The binder, an antibody Fv, covers a surface of a cystatin domain-containing protein that runs from a charged helix, through a loop with exposed backbone, onto strands bearing hydrophobic side chains and an arginine.

Target sequence: MSNQTAESPVATSLGGWSPYHSLTPNDKKVFEEALKGHLGVKYTPQSVSTQVVAGKNYRFKCTASIPPADVIWEAIVEIYAPLQGLPYITGIIRI

Starting design: VH: EVQLVQSGAEVKKPGESLRISCKGSGYDFTRFYITWVRQMPGKGLEWMGRILPGHSVTNYSPSFQGHVTISADKSISTAYLQWSSLKASDTAMYYCARLDLVMPSSFDYWGQGTLVTVSS VL: DIQMTQSPSSLSASVGDRVTITCRASQSIYIDLNWYQQKPGKAPKLLIYAASVLQSGVPSRFSGSGSGTDFTLTISSLQPEDFATYYCQQGYDFNIATFGQGTKVEIK

All structures and outcomes are computed, not measured. Numbering is sequential along each chain. Antibody residues are labelled VH or VL, and unlabelled residues are the target's. Each mutant is made from the template, the best design so far.

## Mutant 1

Changing VH arginine 31 to glutamate and VL isoleucine 31 to methionine gives weaker predicted binding than the template. VH Arg31 forms a salt bridge with Glu33, hydrogen-bonds to its backbone and lies against Lys36. Glutamate instead brings like charges together, a plausible penalty. VL Met31 also loses the isoleucine's contact with Trp73, so either substitution may contribute.

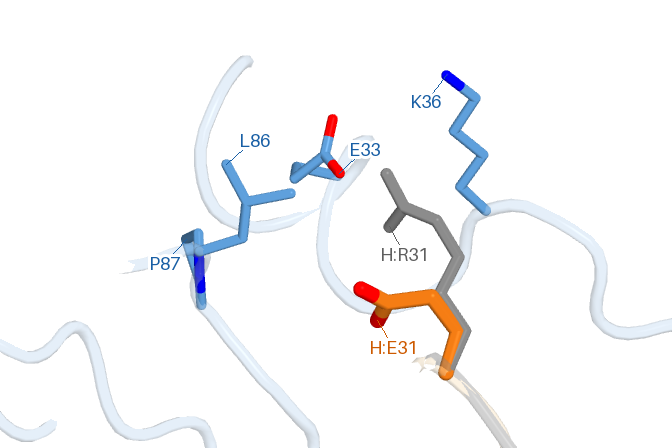
VH arginine 31 (gray) to glutamate (orange), with target Glu33, Lys36, Leu86 and Pro87 (blue). Only one of the repeated predictions is pictured each time, with dashes for its possible hydrogen bonds; a bond that most other predictions lack is treated as absent in the text.

## Mutant 2

With VH aspartate 100 to isoleucine and VL tyrosine 49 to histidine, the modelled hold on the target is about the same, and the template stays. Hydrogen bonds from VH Asp100 to His38 and the Leu39 backbone disappear, as does the VL Tyr49 contact with Gly40. The contacts do not explain this tolerance.

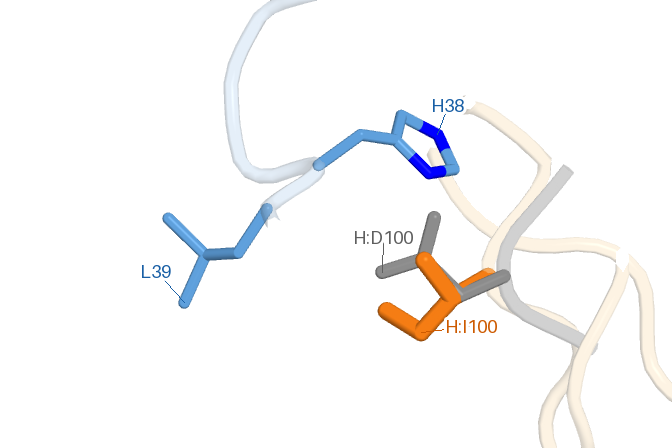
VH aspartate 100 to isoleucine, with target His38 and Leu39.

## Mutant 3

After VH aspartate 100 to asparagine and VH leucine 101 to proline, computed affinity is higher, and this mutant becomes the template. VH Asn100 keeps the bond to the Leu39 backbone without carrying a charge. VH Pro101 touches His38 as well as Ile89, and VH Pro104 now meets Val41. Proline may stiffen the loop favorably, but neither substitution is tested alone.

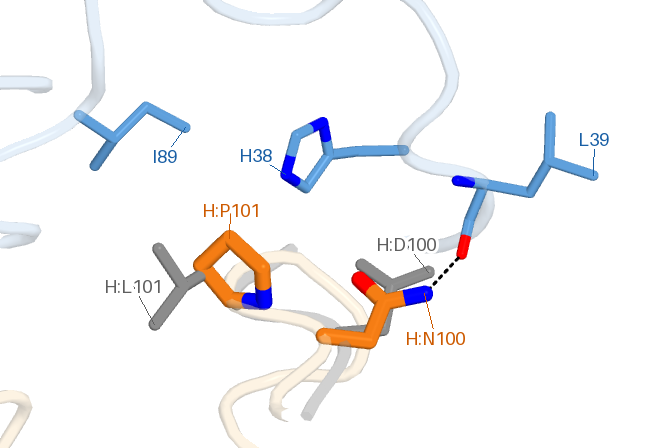
VH aspartate 100 to asparagine and VH leucine 101 to proline, with target His38, Leu39 and Ile89.

## Mutant 4

Changing VH asparagine 100 to serine and VL tyrosine 30 to arginine is expected to weaken the complex greatly. The shorter serine loses the Leu39 backbone bond, although mutant 2 tolerates that loss. VL Arg30 lies against Arg94 as the tyrosine does, so repulsion between positive charges may contribute.

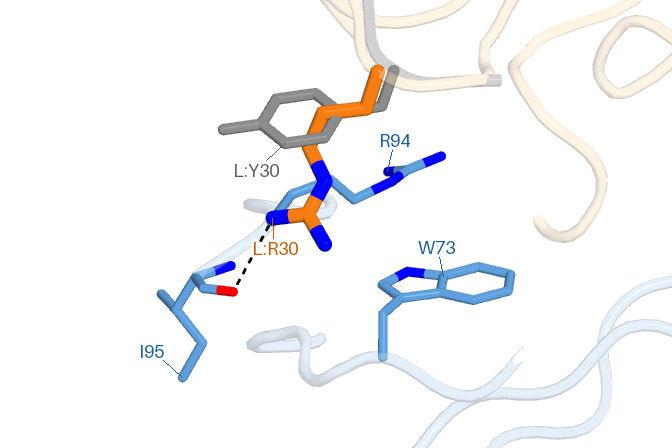
VL tyrosine 30 to arginine, with target Trp73, Arg94 and Ile95.

## Mutant 5

The VH methionine 103 to tyrosine mutant is likely to bind far less avidly than the template. The flexible methionine rests against Leu39, where a rigid ring may not fit. This is conjecture, because the mutant cannot be placed reliably on the target.

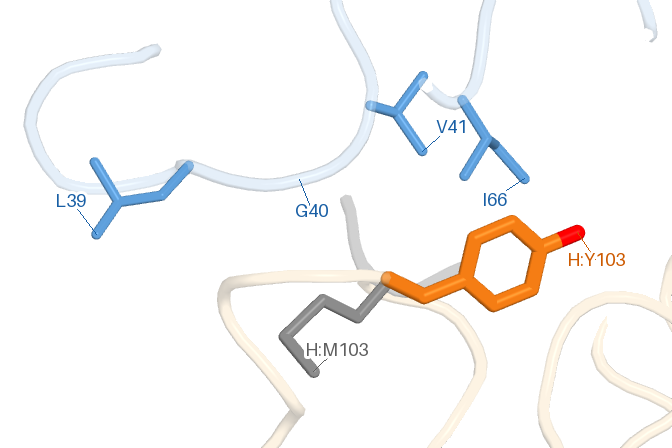
VH methionine 103 to tyrosine, with target Leu39, Gly40, Val41 and Ile66.

## Mutant 6

For VH arginine 31 to phenylalanine with VL tyrosine 30 to phenylalanine, predicted affinity falls. VH Phe31 reaches Leu86 but cannot replace the polar bonds to Glu33, and VH His55 loses its hydrogen bond to the Leu86 backbone. VL Phe30 keeps Arg94 and adds Trp73, making the VH substitution the likelier cause.

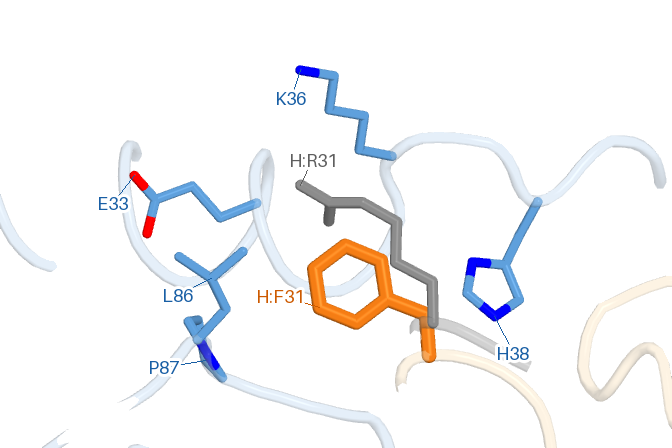
VH arginine 31 to phenylalanine, with target Glu33, Lys36, His38 and Leu86.

## Mutant 7

The VL tyrosine 92 to leucine mutant and the template are predicted to bind about equally, so the template stays. Both side chains lie against Arg94, suggesting that this contact needs no aromatic ring.

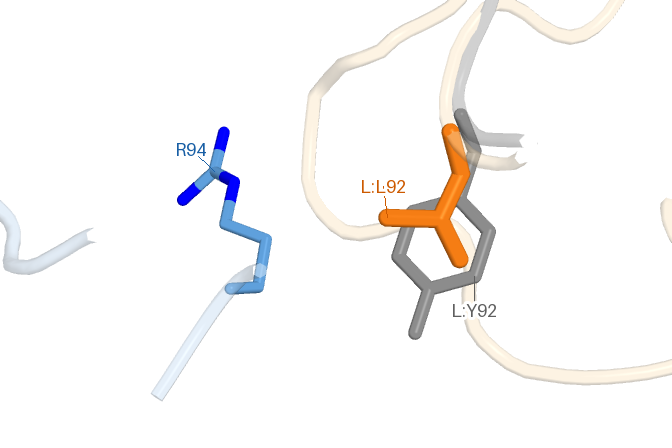
VL tyrosine 92 to leucine, with target Arg94.

## Mutant 8

With VH arginine 31 to tyrosine, the modelled hold loosens. Tyrosine hydrogen-bonds to Glu33 and touches Lys36, His38 and Leu86, but forms no salt bridge. This single substitution suggests that broader packing cannot replace the charge pair.

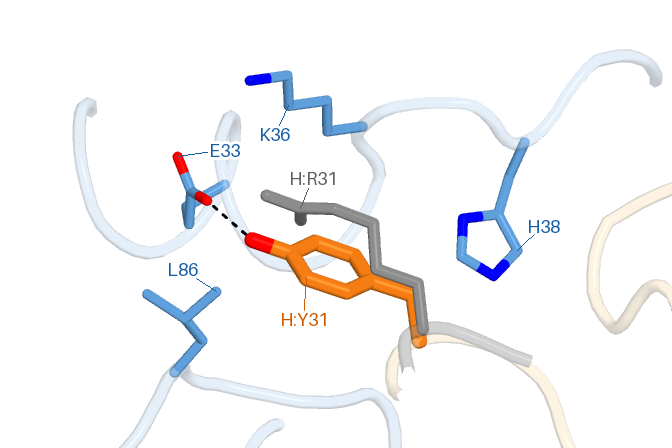
VH arginine 31 to tyrosine, with target Glu33, Lys36, His38 and Leu86.

## Mutant 9

After VH arginine 31 to tyrosine and VH histidine 55 to arginine, computed affinity is much lower. The Glu33 salt bridge is again lost. VH His55 fits against Pro82, Gly85 and Tyr88 and bonds to the Leu86 backbone, whereas arginine retains only Tyr88. Comparison with mutant 8 suggests that losing this fit adds to the cost.

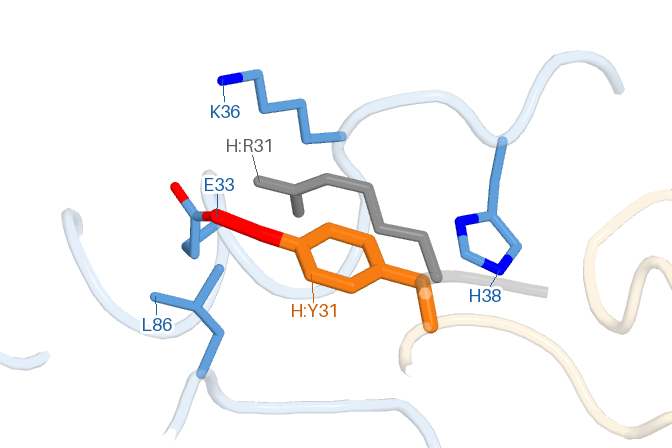
VH arginine 31 to tyrosine, with target Glu33, Lys36, His38 and Leu86.

## Mutant 10

Changing VH tyrosine 33 to arginine is expected to strengthen the complex, and this mutant becomes the template. Both residues hydrogen-bond to the Ile89 backbone, so that contact does not explain the gain. The added positive charge may help.

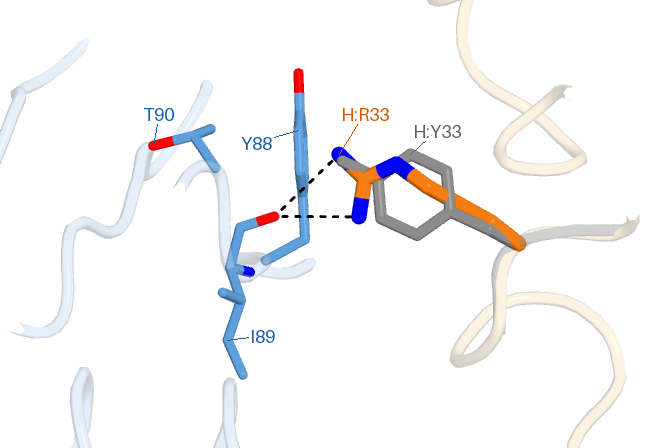
VH tyrosine 33 to arginine, with target Tyr88, Ile89 and Thr90.

## Mutant 11

The mutant with VH phenylalanine 32 to threonine and VH valine 102 to aspartate is likely to bind far less avidly. Threonine loses the ring's contacts with Gly37 and His38. VH Val102 nestles among His38, Leu39, Gly40 and Tyr43, pairing backbones with Val41. Aspartate bonds to His38 but loses that pairing, and its charge probably suits this largely nonpolar site poorly.

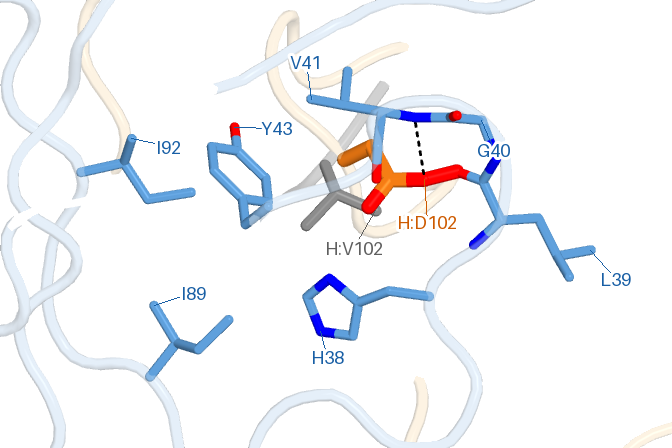
VH valine 102 to aspartate, with target His38, Leu39, Val41 and Tyr43.

## Mutant 12

For VH arginine 31 to tyrosine with VH valine 102 to alanine, predicted affinity falls. Alanine preserves the backbone bond to Val41 but no longer reaches Leu39, Gly40 or Tyr43. Its cost is uncertain, since the tyrosine, which removes the Glu33 salt bridge, is unfavorable alone.

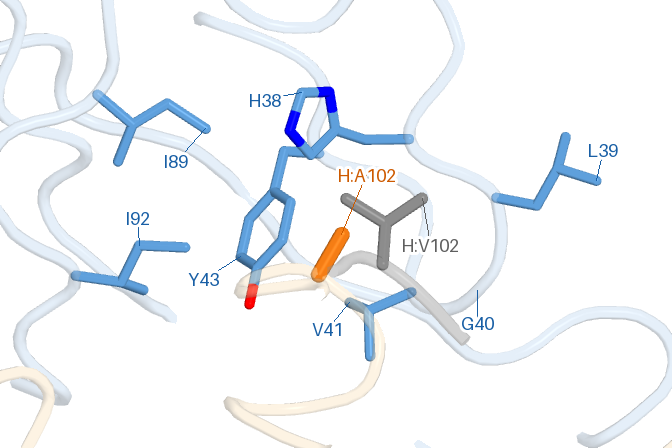
VH valine 102 to alanine, with target His38, Leu39, Val41 and Tyr43.

## Mutant 13

Changing VH proline 104 to isoleucine and VL tyrosine 49 to tryptophan gives tighter predicted binding, and both enter the template. VH Ile104 keeps the contact with Val41. The framework residue VL Tyr49 only grazes Gly40, while tryptophan covers Gly40, Val41 and Ile66. This wider hydrophobic contact plausibly outweighs the lost contact of VH Met103 with Leu39, though either substitution may contribute.

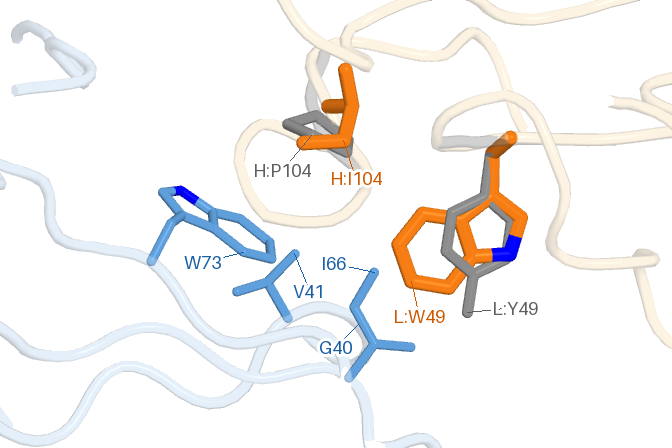
VL tyrosine 49 to tryptophan and VH proline 104 to isoleucine, with the old binder laid onto the new pose beside target Gly40, Val41, Ile66 and Trp73.

## Mutant 14

With VH valine 57 to proline and VL isoleucine 31 to tryptophan, the modelled hold loosens. Tryptophan makes fuller contact than isoleucine with Val71, Trp73 and Arg94, but proline loses the valine's contact with Glu7 and may distort its loop. The two effects cannot be separated.

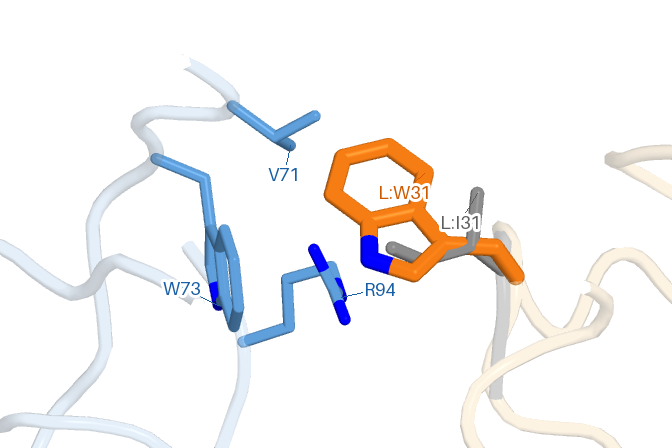
VL isoleucine 31 to tryptophan, with target Val71, Trp73 and Arg94.

## Mutant 15

After VH phenylalanine 32 to glutamine, computed affinity is lower. Glutamine still touches His38 and trades packing against Gly37 for a hydrogen bond to its backbone, while the VH Arg31 backbone loses its bond to His38. The ring probably both covers this loop and positions its neighbor.

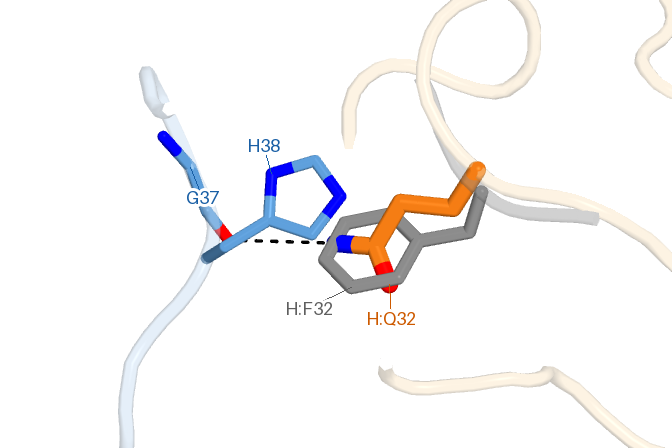
VH phenylalanine 32 to glutamine, with target Gly37 and His38.

## Mutant 16

Changing VH arginine 31 to aspartate and VL alanine 50 to valine is expected to weaken the complex. Aspartate gives up Glu33 and Lys36, keeping only the backbone bond to His38. Valine meets Ile66 more fully than alanine, but VL Trp49 and VL Val53 lose that contact, perhaps through crowding.

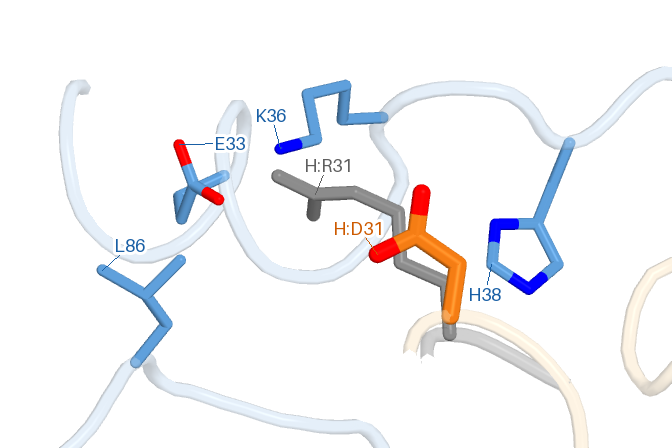
VH arginine 31 to aspartate, with target Glu33, Lys36, His38 and Leu86.

## The resulting design

Mutant 13 is the best overall, with far stronger predicted binding than the start. It carries VH Arg33, VH Asn100, VH Pro101, VH Ile104 and VL Trp49. In its confidently modelled interface, VH Arg33 joins VH Arg50 in forming salt bridges to Glu7, a possible reason for the gain in mutant 10.

Final design: VH: EVQLVQSGAEVKKPGESLRISCKGSGYDFTRFRITWVRQMPGKGLEWMGRILPGHSVTNYSPSFQGHVTISADKSISTAYLQWSSLKASDTAMYYCARLNPVMISSFDYWGQGTLVTVSS VL: DIQMTQSPSSLSASVGDRVTITCRASQSIYIDLNWYQQKPGKAPKLLIWAASVLQSGVPSRFSGSGSGTDFTLTISSLQPEDFATYYCQQGYDFNIATFGQGTKVEIK

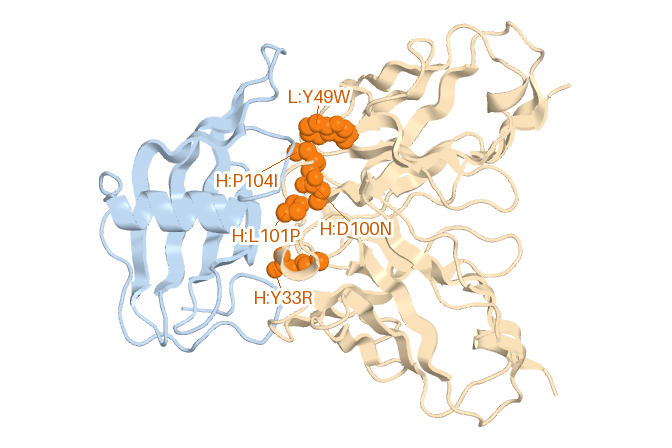
The final complex, with the target pale blue, the binder pale orange and the substituted side chains as orange spheres.

The predictions favor complementary charges: arginine at VH 31 for Glu33, arginines at VH 33 and VH 50 for Glu7, and aspartate at VL 32 for Arg94, although the last two positions are never varied. Along the target loop from Gly37 to Val41, they favor an aromatic ring at VH 32, asparagine and proline together at VH 100 and VH 101, a compact hydrophobic residue at VH 102, and VH Ile104 paired with VL Trp49. On the strands, the model retains VH His55 against Tyr88 and VL Phe94 across Ile89 to Gly91.

They disfavor acidic or aromatic residues at VH 31, polar ones at VH 32, arginine at VH 55 and tyrosine at VH 103. Paired substitutions also caution against aspartate at VH 102 and a positive charge facing Arg94.